Our target is a bacterial protein containing the N-terminal domain of the ATP synthase F1 delta/epsilon subunit: MKKFKFELVGIEKNYLEEEIEALICETDLGEISILANHHPLITVVKKGEIKIKKNGEIQKILLPFDSILEVKENKARILTMFPI

And here is the nanobody we start from: QVQLVESGGGSVQAGGSLRLSCAASGKISSLNIMGWFRQAPGKEREGVAALKPVIRYTYYADSVKGRFTVSLDNAKNTVYLQMNSLKPEDTALYYCAARDSLSSRPLLSDTYDYWGQGTQVTVSA

A model of the two together, with the target as the first chain:
Amino acid sequence: MKKFKFELVGIEKNYLEEEIEALICETDLGEISILANHHPLITVVKKGEIKIKKNGEIQKILLPFDSILEVKENKARILTMFPI
Amino acid sequence: QVQLVESGGGSVQAGGSLRLSCAASGKISSLNIMGWFRQAPGKEREGVAALKPVIRYTYYADSVKGRFTVSLDNAKNTVYLQMNSLKPEDTALYYCAARDSLSSRPLLSDTYDYWGQGTQVTVSA
Repeated sequence: MKKFKFELVGIEKNYLEEEIEALICETDLGEISILANHHPLITVVKKGEIKIKKNGEIQKILLPFDSILEVKENKARILTMFPI
Repeated sequence: QVQLVESGGGSVQAGGSLRLSCAASGKISSLNIMGWFRQAPGKEREGVAALKPVIRYTYYADSVKGRFTVSLDNAKNTVYLQMNSLKPEDTALYYCAARDSLSSRPLLSDTYDYWGQGTQVTVSA
């Protein structure tokens, strides 16, 4: 299955960097799934549980705040703020 | 500076369960990752499981997947390792470790900065 780079980035910390097969998250318009070579996209992702598929396995990630998802050039980046 | 104190080790028969605890002196939300490592006599220290406290993202060594679970309790500032279906080969000194900056290798011991003193787990046949 084709892979793409996923980053979860806070203001002062990079929390996660993985090569993944899918990103599943919730937007204002409903659930979306991002796969490799997805068209460019910028959207708000709702706080809460998001999922990634990595090496055939689904793993859950807690997103503490509503965040910005940017998809571009076979890369998905979620920009978020965490309380520290 | 973070201090880590493990507890919960002991002896158990094969097939049994133990839960290890790692109490941290500072806020675990300020840490990038906390991990559990083990070292059997005559062997190199190996990564067992790890957890990124803020996003609750977990990692497991293949040898323990499905049997061990890492979790955290923010109220008690404590990370746990639940070990089920224990085998004699799980016998080792178990360490809790942490790092406050980004690590790309969550199960490699040399990327961790803070270490506990360890707690012994012994699994008899």

The site spans target strand residues Tyr15 to Glu18, Ile52 and Gln59 to Ile61, with Asn14 in an adjoining loop. Leu16, Ile52 and Ile61 offer a hydrophobic surface among polar neighbors. The nanobody reaches it mainly through CDR2, with some contact from CDR3.

We number each chain sequentially, without an antibody scheme. Mutated residues always belong to the nanobody, and the residues they touch belong to the target. Every structure here is modeled, and every verdict on binding is a prediction from that model rather than a measurement.

## Round 1: positions 56, 57 and 102

We begin with Arg56 to Asn and Tyr57 to Phe in CDR2, and Leu102 to Phe in CDR3. Arg56 rests against Leu62. Tyr57 covers Leu16, Glu18, Ile52 and Ile61 and hydrogen-bonds to Gln59, while Leu102 touches Asn14 and Tyr15.

Predicted affinity is far higher, so we keep all three. Asn56 only grazes Gln59, Phe57 holds most of its patch without the hydrogen bond, and Phe102 meets Asn14, Leu16 and Glu17. Two nonpolar rings may bury target Leu16 better, though we cannot credit any one mutation.

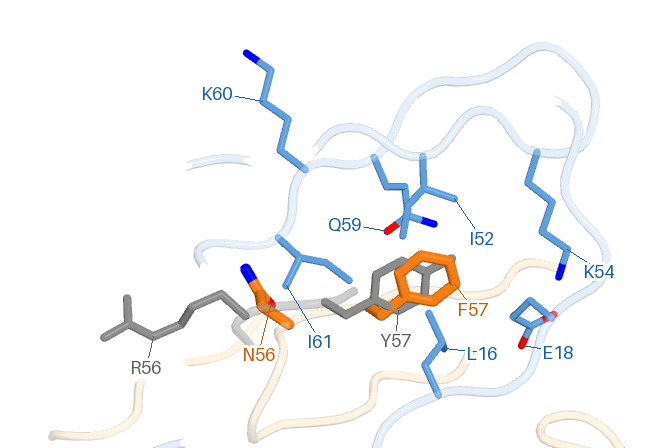
Tyr57 to Phe and Arg56 to Asn, with old side chains gray, new ones orange, and target residues including Leu16 and Gln59 blue. Here and below, any dashes link polar atoms that lie close in one sampled model; a bond that most other predictions lack is treated as absent in the text.

## Round 2: positions 57 and 102

Now take Phe57 to Tyr and Phe102 to Leu, replacing both rings that touch Leu16.

This comes out far behind in the prediction, and both phenylalanines stay. Tyr57 regains its hydrogen bond to Gln59, and Leu102 retreats to Asn14 and Tyr15. Since Asn56 is still present, we can infer that one or both phenylalanines matter.

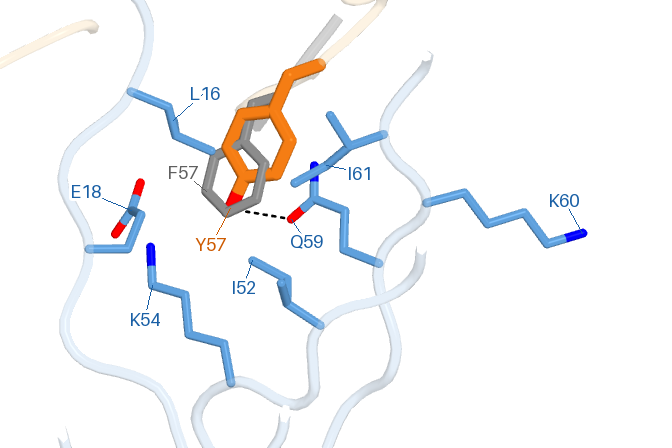
Phe57 to Tyr beside target Leu16, Gln59 and Ile61.

## Round 3: positions 52 and 54

Next come Lys52 to Arg and Val54 to Ile. The lysine lies against Leu16, the valine against Tyr15 and Phe82.

The pair is expected to help, and we carry it forward. Arg52 merely brushes Tyr15, Leu16 and Glu18, and Ile54 keeps the valine's partners. Isoleucine may fill the space better, but the contacts don't explain the gain.

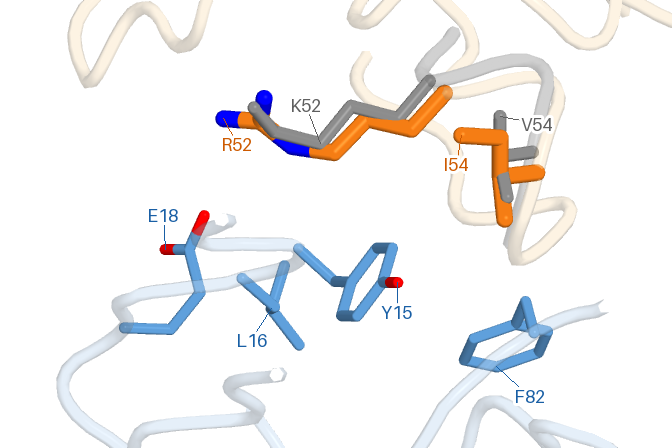
Val54 to Ile and Lys52 to Arg near target Tyr15, Leu16 and Phe82.

## Round 4: positions 52, 59 and 102

Consider Arg52 to Gln, Tyr59 to Glu and Phe102 to Leu. Arg52 makes only light contact, Tyr59 hydrogen-bonds to Glu18, and Phe102 now spans Asn14 through Glu17.

We expect a much weaker binder. The model finds no reliable pose, so we have no new contacts to read, but Glu59 could repel target Glu18.

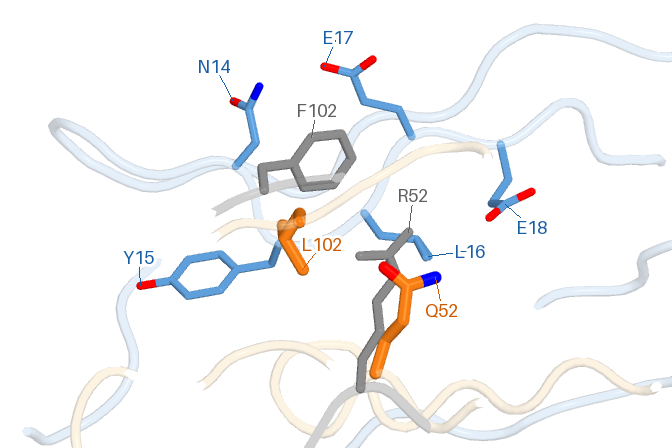
Phe102 to Leu and Arg52 to Gln, overlaid on the earlier pose, by target Asn14 through Glu18.

## Round 5: positions 52, 54 and 55

Here we have Arg52 to Ser, Ile54 to Asp and Ile55 to Leu. Arg52 skims the site. Both isoleucines touch Tyr15 and Phe82, and Ile55 also reaches Leu16 and Ile61.

By the score, this is far inferior. Its placement is uncertain, although burying a charged aspartate against aromatic rings is a plausible cost.

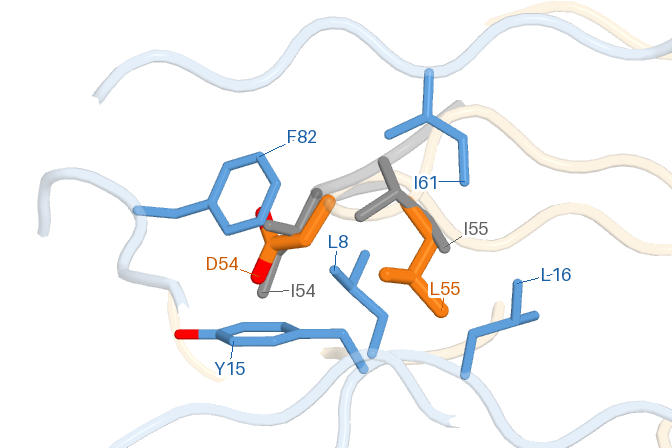
Ile55 to Leu and Ile54 to Asp, overlaid on the earlier pose, near target Tyr15 and Phe82.

## Round 6: positions 52, 55 and 102

What about Arg52 to Lys, Ile55 to Tyr and Phe102 to Arg? All three existing residues meet Tyr15 and Leu16, Arg52 only faintly.

Predicted affinity is much lower, and no dependable pose emerges. Tyrosine may be too bulky at 55, and arginine puts a charge where a nonpolar ring sat.

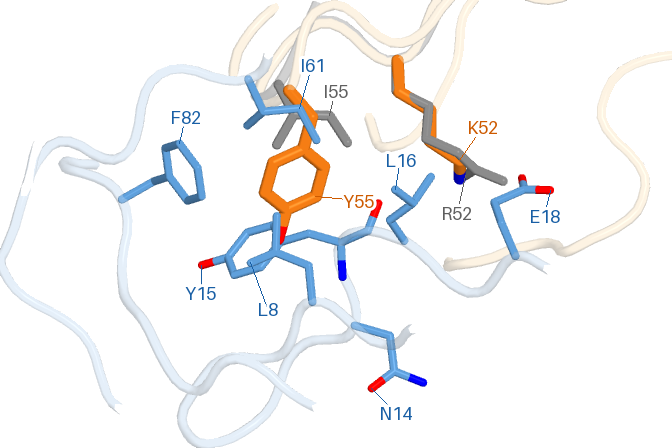
Ile55 to Tyr and Arg52 to Lys, overlaid on the earlier pose, near target Tyr15 and Leu16.

## Round 7: positions 57, 59 and 102

We turn to Phe57 to Ile, Tyr59 to His and Phe102 to Leu. Phe57 currently covers Leu16, Glu18, Ile52, Gln59 and Ile61. Tyr59 bonds to Glu18, and Phe102 lies along Asn14 to Glu17.

These mutations are expected to hurt badly. The model cannot place the variant with confidence; perhaps smaller side chains cannot replace the broad rings.

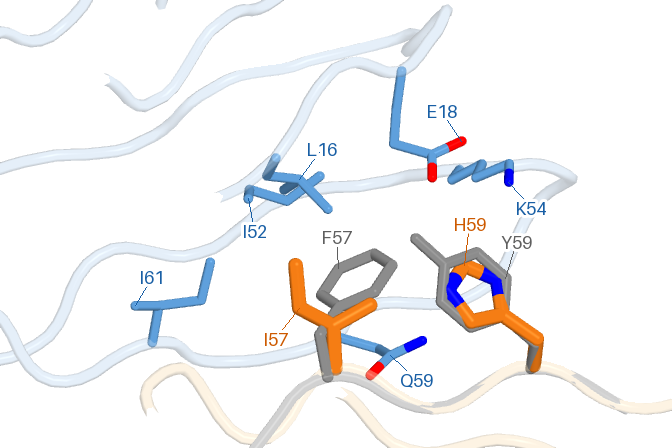
Phe57 to Ile and Tyr59 to His, overlaid on the earlier pose, near target Leu16 and Glu18.

## Round 8: positions 32, 57 and 59

This round combines Asn32 to Lys, Phe57 to Ile and Tyr59 to Leu. Asn32, in CDR1, grazes Asn14, while Phe57 covers the hydrophobic patch and Tyr59 engages Glu18.

The variant falls far behind in the prediction, without a trustworthy pose. Leucine cannot make tyrosine's hydrogen bond, and retaining Phe102 is apparently not enough.

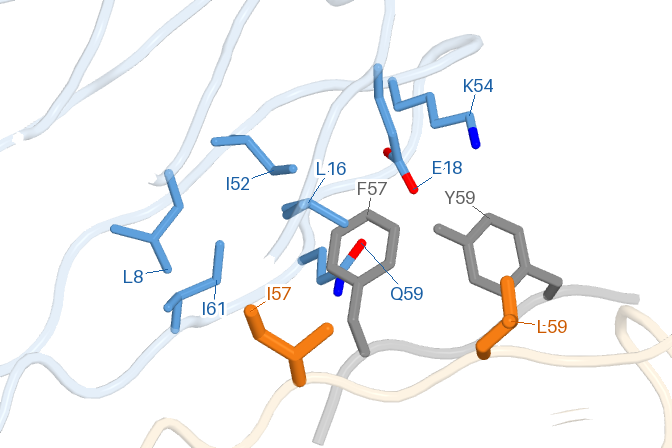
Phe57 to Ile and Tyr59 to Leu beside target Leu16, Glu18 and Ile61.

## Round 9: positions 54, 57 and 102

Now try Ile54 to Met, Phe57 to Gln and Phe102 to Arg. Ile54 touches Tyr15 and Phe82, and the rings share Leu16.

A far weaker binder is predicted. The pose is unresolved, but two polar replacements probably make a poor cover for that leucine.

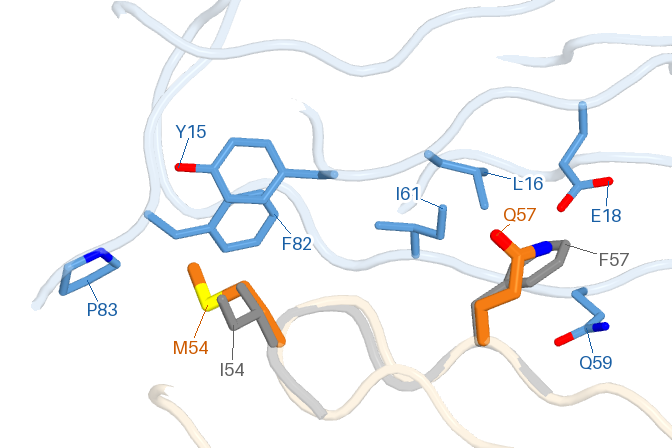
Phe57 to Gln and Ile54 to Met, overlaid on the earlier pose, near target Leu16 and Phe82.

## Round 10: positions 57 and 102

Next are Phe57 to Tyr, on the hydrophobic patch, and Phe102 to Asp, along Asn14 to Glu17.

The result is much inferior by the score. Tyr57 hydrogen-bonds to Gln59 and Asp102 to the Asn14 backbone, but position 102 loses Tyr15 through Glu17, and nanobody Tyr59 lets go of Glu18. The added bonds seem not to repay the lost coverage.

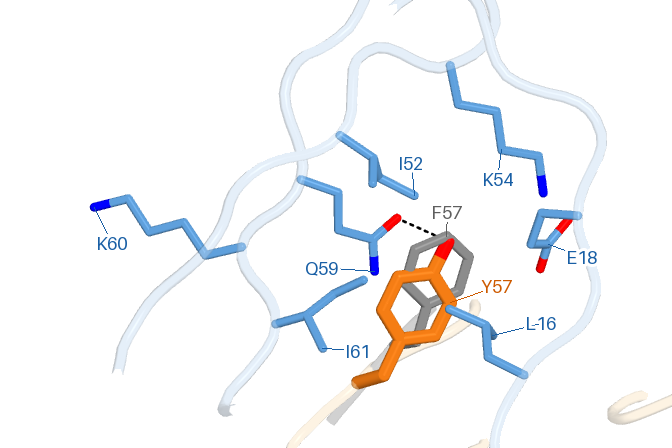
Phe57 to Tyr among target Leu16, Glu18 and Gln59.

## Round 11: positions 52, 54 and 58

Take Arg52 to Ser, Ile54 to Val and Thr58 to Ala. Arg52 brushes the site, Ile54 meets Tyr15 and Phe82, and Thr58 hydrogen-bonds to Gln59 through both backbone and side chain.

Predicted affinity is sharply lower, with no convincing pose. All three side chains shrink, and losing threonine's hydroxyl may contribute.

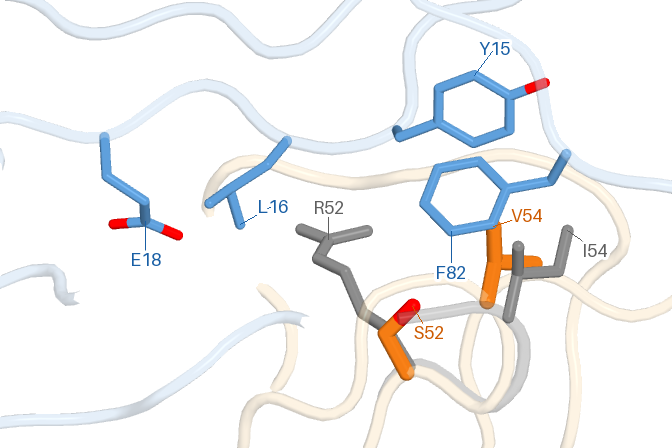
Ile54 to Val and Arg52 to Ser, overlaid on the earlier pose, near target Tyr15 and Phe82.

## Round 12: positions 52, 59 and 102

Here come Arg52 to Tyr, Tyr59 to Arg and Phe102 to Tyr. Arg52 grazes Leu16 and its neighbors, Tyr59 bonds to Glu18, and Phe102 covers Asn14 to Glu17.

The prediction puts this far behind. Tyr52 touches Leu16, and Arg59 forms a salt bridge with Glu18 but sits near positively charged target Lys54. Tyr102 shifts to Tyr15 and Phe82, and nanobody Thr58 loses its bonds to Gln59. Repulsion and rearrangement may outweigh the salt bridge.

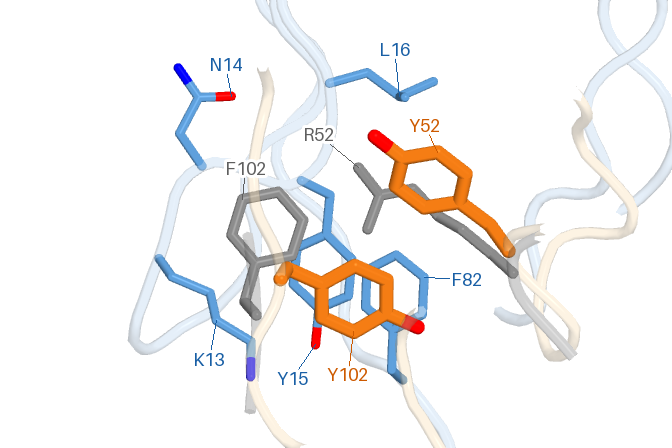
Phe102 to Tyr and Arg52 to Tyr near target Tyr15 and Phe82, with the old nanobody overlaid on the new pose.

## Round 13: positions 32, 33 and 104

Now consider Asn32 to Gln and Ile33 to Leu in CDR1, with Ser104 to Thr in CDR3. Asn32 scarcely reaches Asn14, and the others make no consistent contact.

This is expected to be a stronger binder, and it replaces round 3 as the best design so far. Gln32 hydrogen-bonds to the Asn14 backbone, Thr104 touches Glu17, and Leu33 still has no steady partner. Nanobody Ile54 and Ile55 trade target Phe82 for Ile84. Glutamine's reach and threonine's methyl group may extend the interface, though their effects aren't separated.

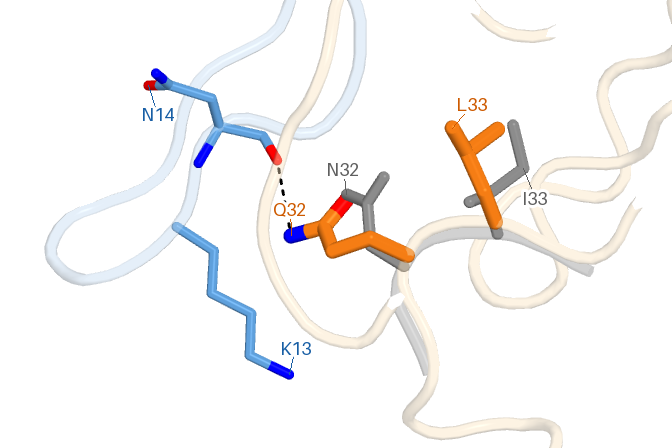
Asn32 to Gln and Ile33 to Leu, with target Lys13 and Asn14.

## Round 14: positions 57 and 102

On this background we revisit Phe57 to Tyr and Phe102 to Leu. Phe57 touches Leu16, Ile52, Gln59 and Ile61, and Phe102 still spans Asn14 to Glu17.

The pair is expected to hurt greatly, and the pose becomes uncertain. The new edge contacts apparently cannot stand in for the phenylalanines.

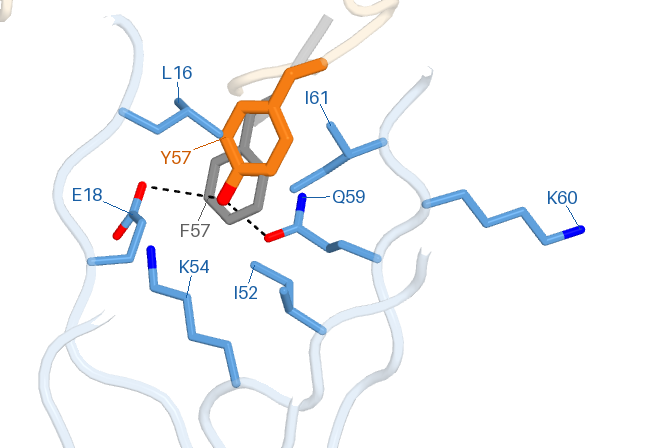
Phe57 to Tyr near target Leu16, Ile52 and Ile61.

## Round 15: positions 57, 58 and 102

Next we have Phe57 to Trp, Thr58 to His and Phe102 to Tyr. Both rings touch Leu16, and Thr58 bonds to Gln59.

Predicted affinity is far lower. Trp57 covers the patch, and Tyr102 adds a hydrogen bond to the Glu17 backbone. However, His58 keeps only the backbone bond to Gln59, and nanobody Thr104 loses Glu17. Those losses may matter, but the contacts hardly explain so large a drop.

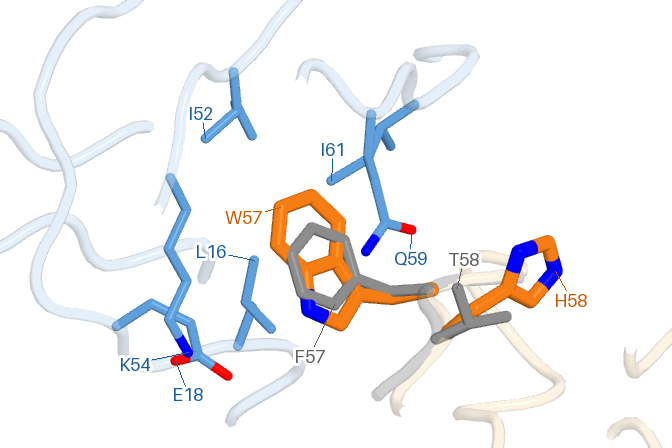
Phe57 to Trp and Thr58 to His beside target Leu16, Gln59 and Ile61.

## Round 16: positions 52, 57 and 102

Now take Arg52 to Lys, Phe57 to Tyr and Phe102 to Leu. Arg52 brushes Tyr15, Leu16 and Glu18, while the rings cover Leu16 and its surroundings.

This comes out far behind in the prediction. The pose shifts: Lys52 hydrogen-bonds to the Tyr15 backbone and Tyr57 to Glu18 and Gln59, but Leu102 touches only Lys13 and Tyr15, and nanobody Gln32 loses its bond. Again, extra hydrogen bonds seem a poor trade for packing.

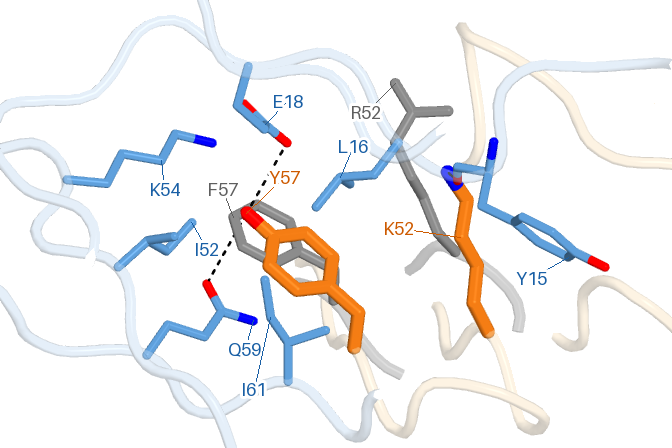
Phe57 to Tyr and Arg52 to Lys near target Tyr15, Glu18 and Gln59.

## What the target wants

The overall best design combines rounds 1, 3 and 13, with predicted affinity far above the start: QVQLVESGGGSVQAGGSLRLSCAASGKISSLQLMGWFRQAPGKEREGVAALRPIINFTYYADSVKGRFTVSLDNAKNTVYLQMNSLKPEDTALYYCAARDSFSTRPLLSDTYDYWGQGTQVTVSA

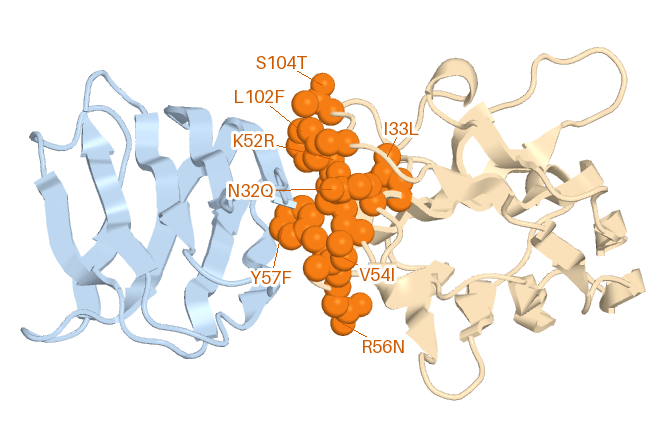
The whole final complex, with the target pale blue, the nanobody pale orange, and side chains that differ from the start as orange spheres.

So what do the predictions favor? At the center, they favor nanobody Phe57 on target Leu16, Ile52 and Ile61, and nanobody Phe102 along target Asn14 to Glu17. Beside these, they favor the hydrophobic nanobody residues Ile54 and Ile55 against target Tyr15 and Ile84.

Around that core, they favor neutral polar side chains on the nanobody: Thr58 bonding to target Gln59, Tyr59 to target Glu18, and Gln32 to the target's Asn14 backbone, with Thr104 resting on target Glu17. Nanobody Arg52 stays, though its role is unclear.

They disfavor designs that put charge on the hydrophobic contacts, shrink the central rings, or give up packing for hydrogen bonds. Even the variants with tyrosine or tryptophan in place of those phenylalanines fall behind. Because every round changes several residues, treat each preference as an inference from combinations.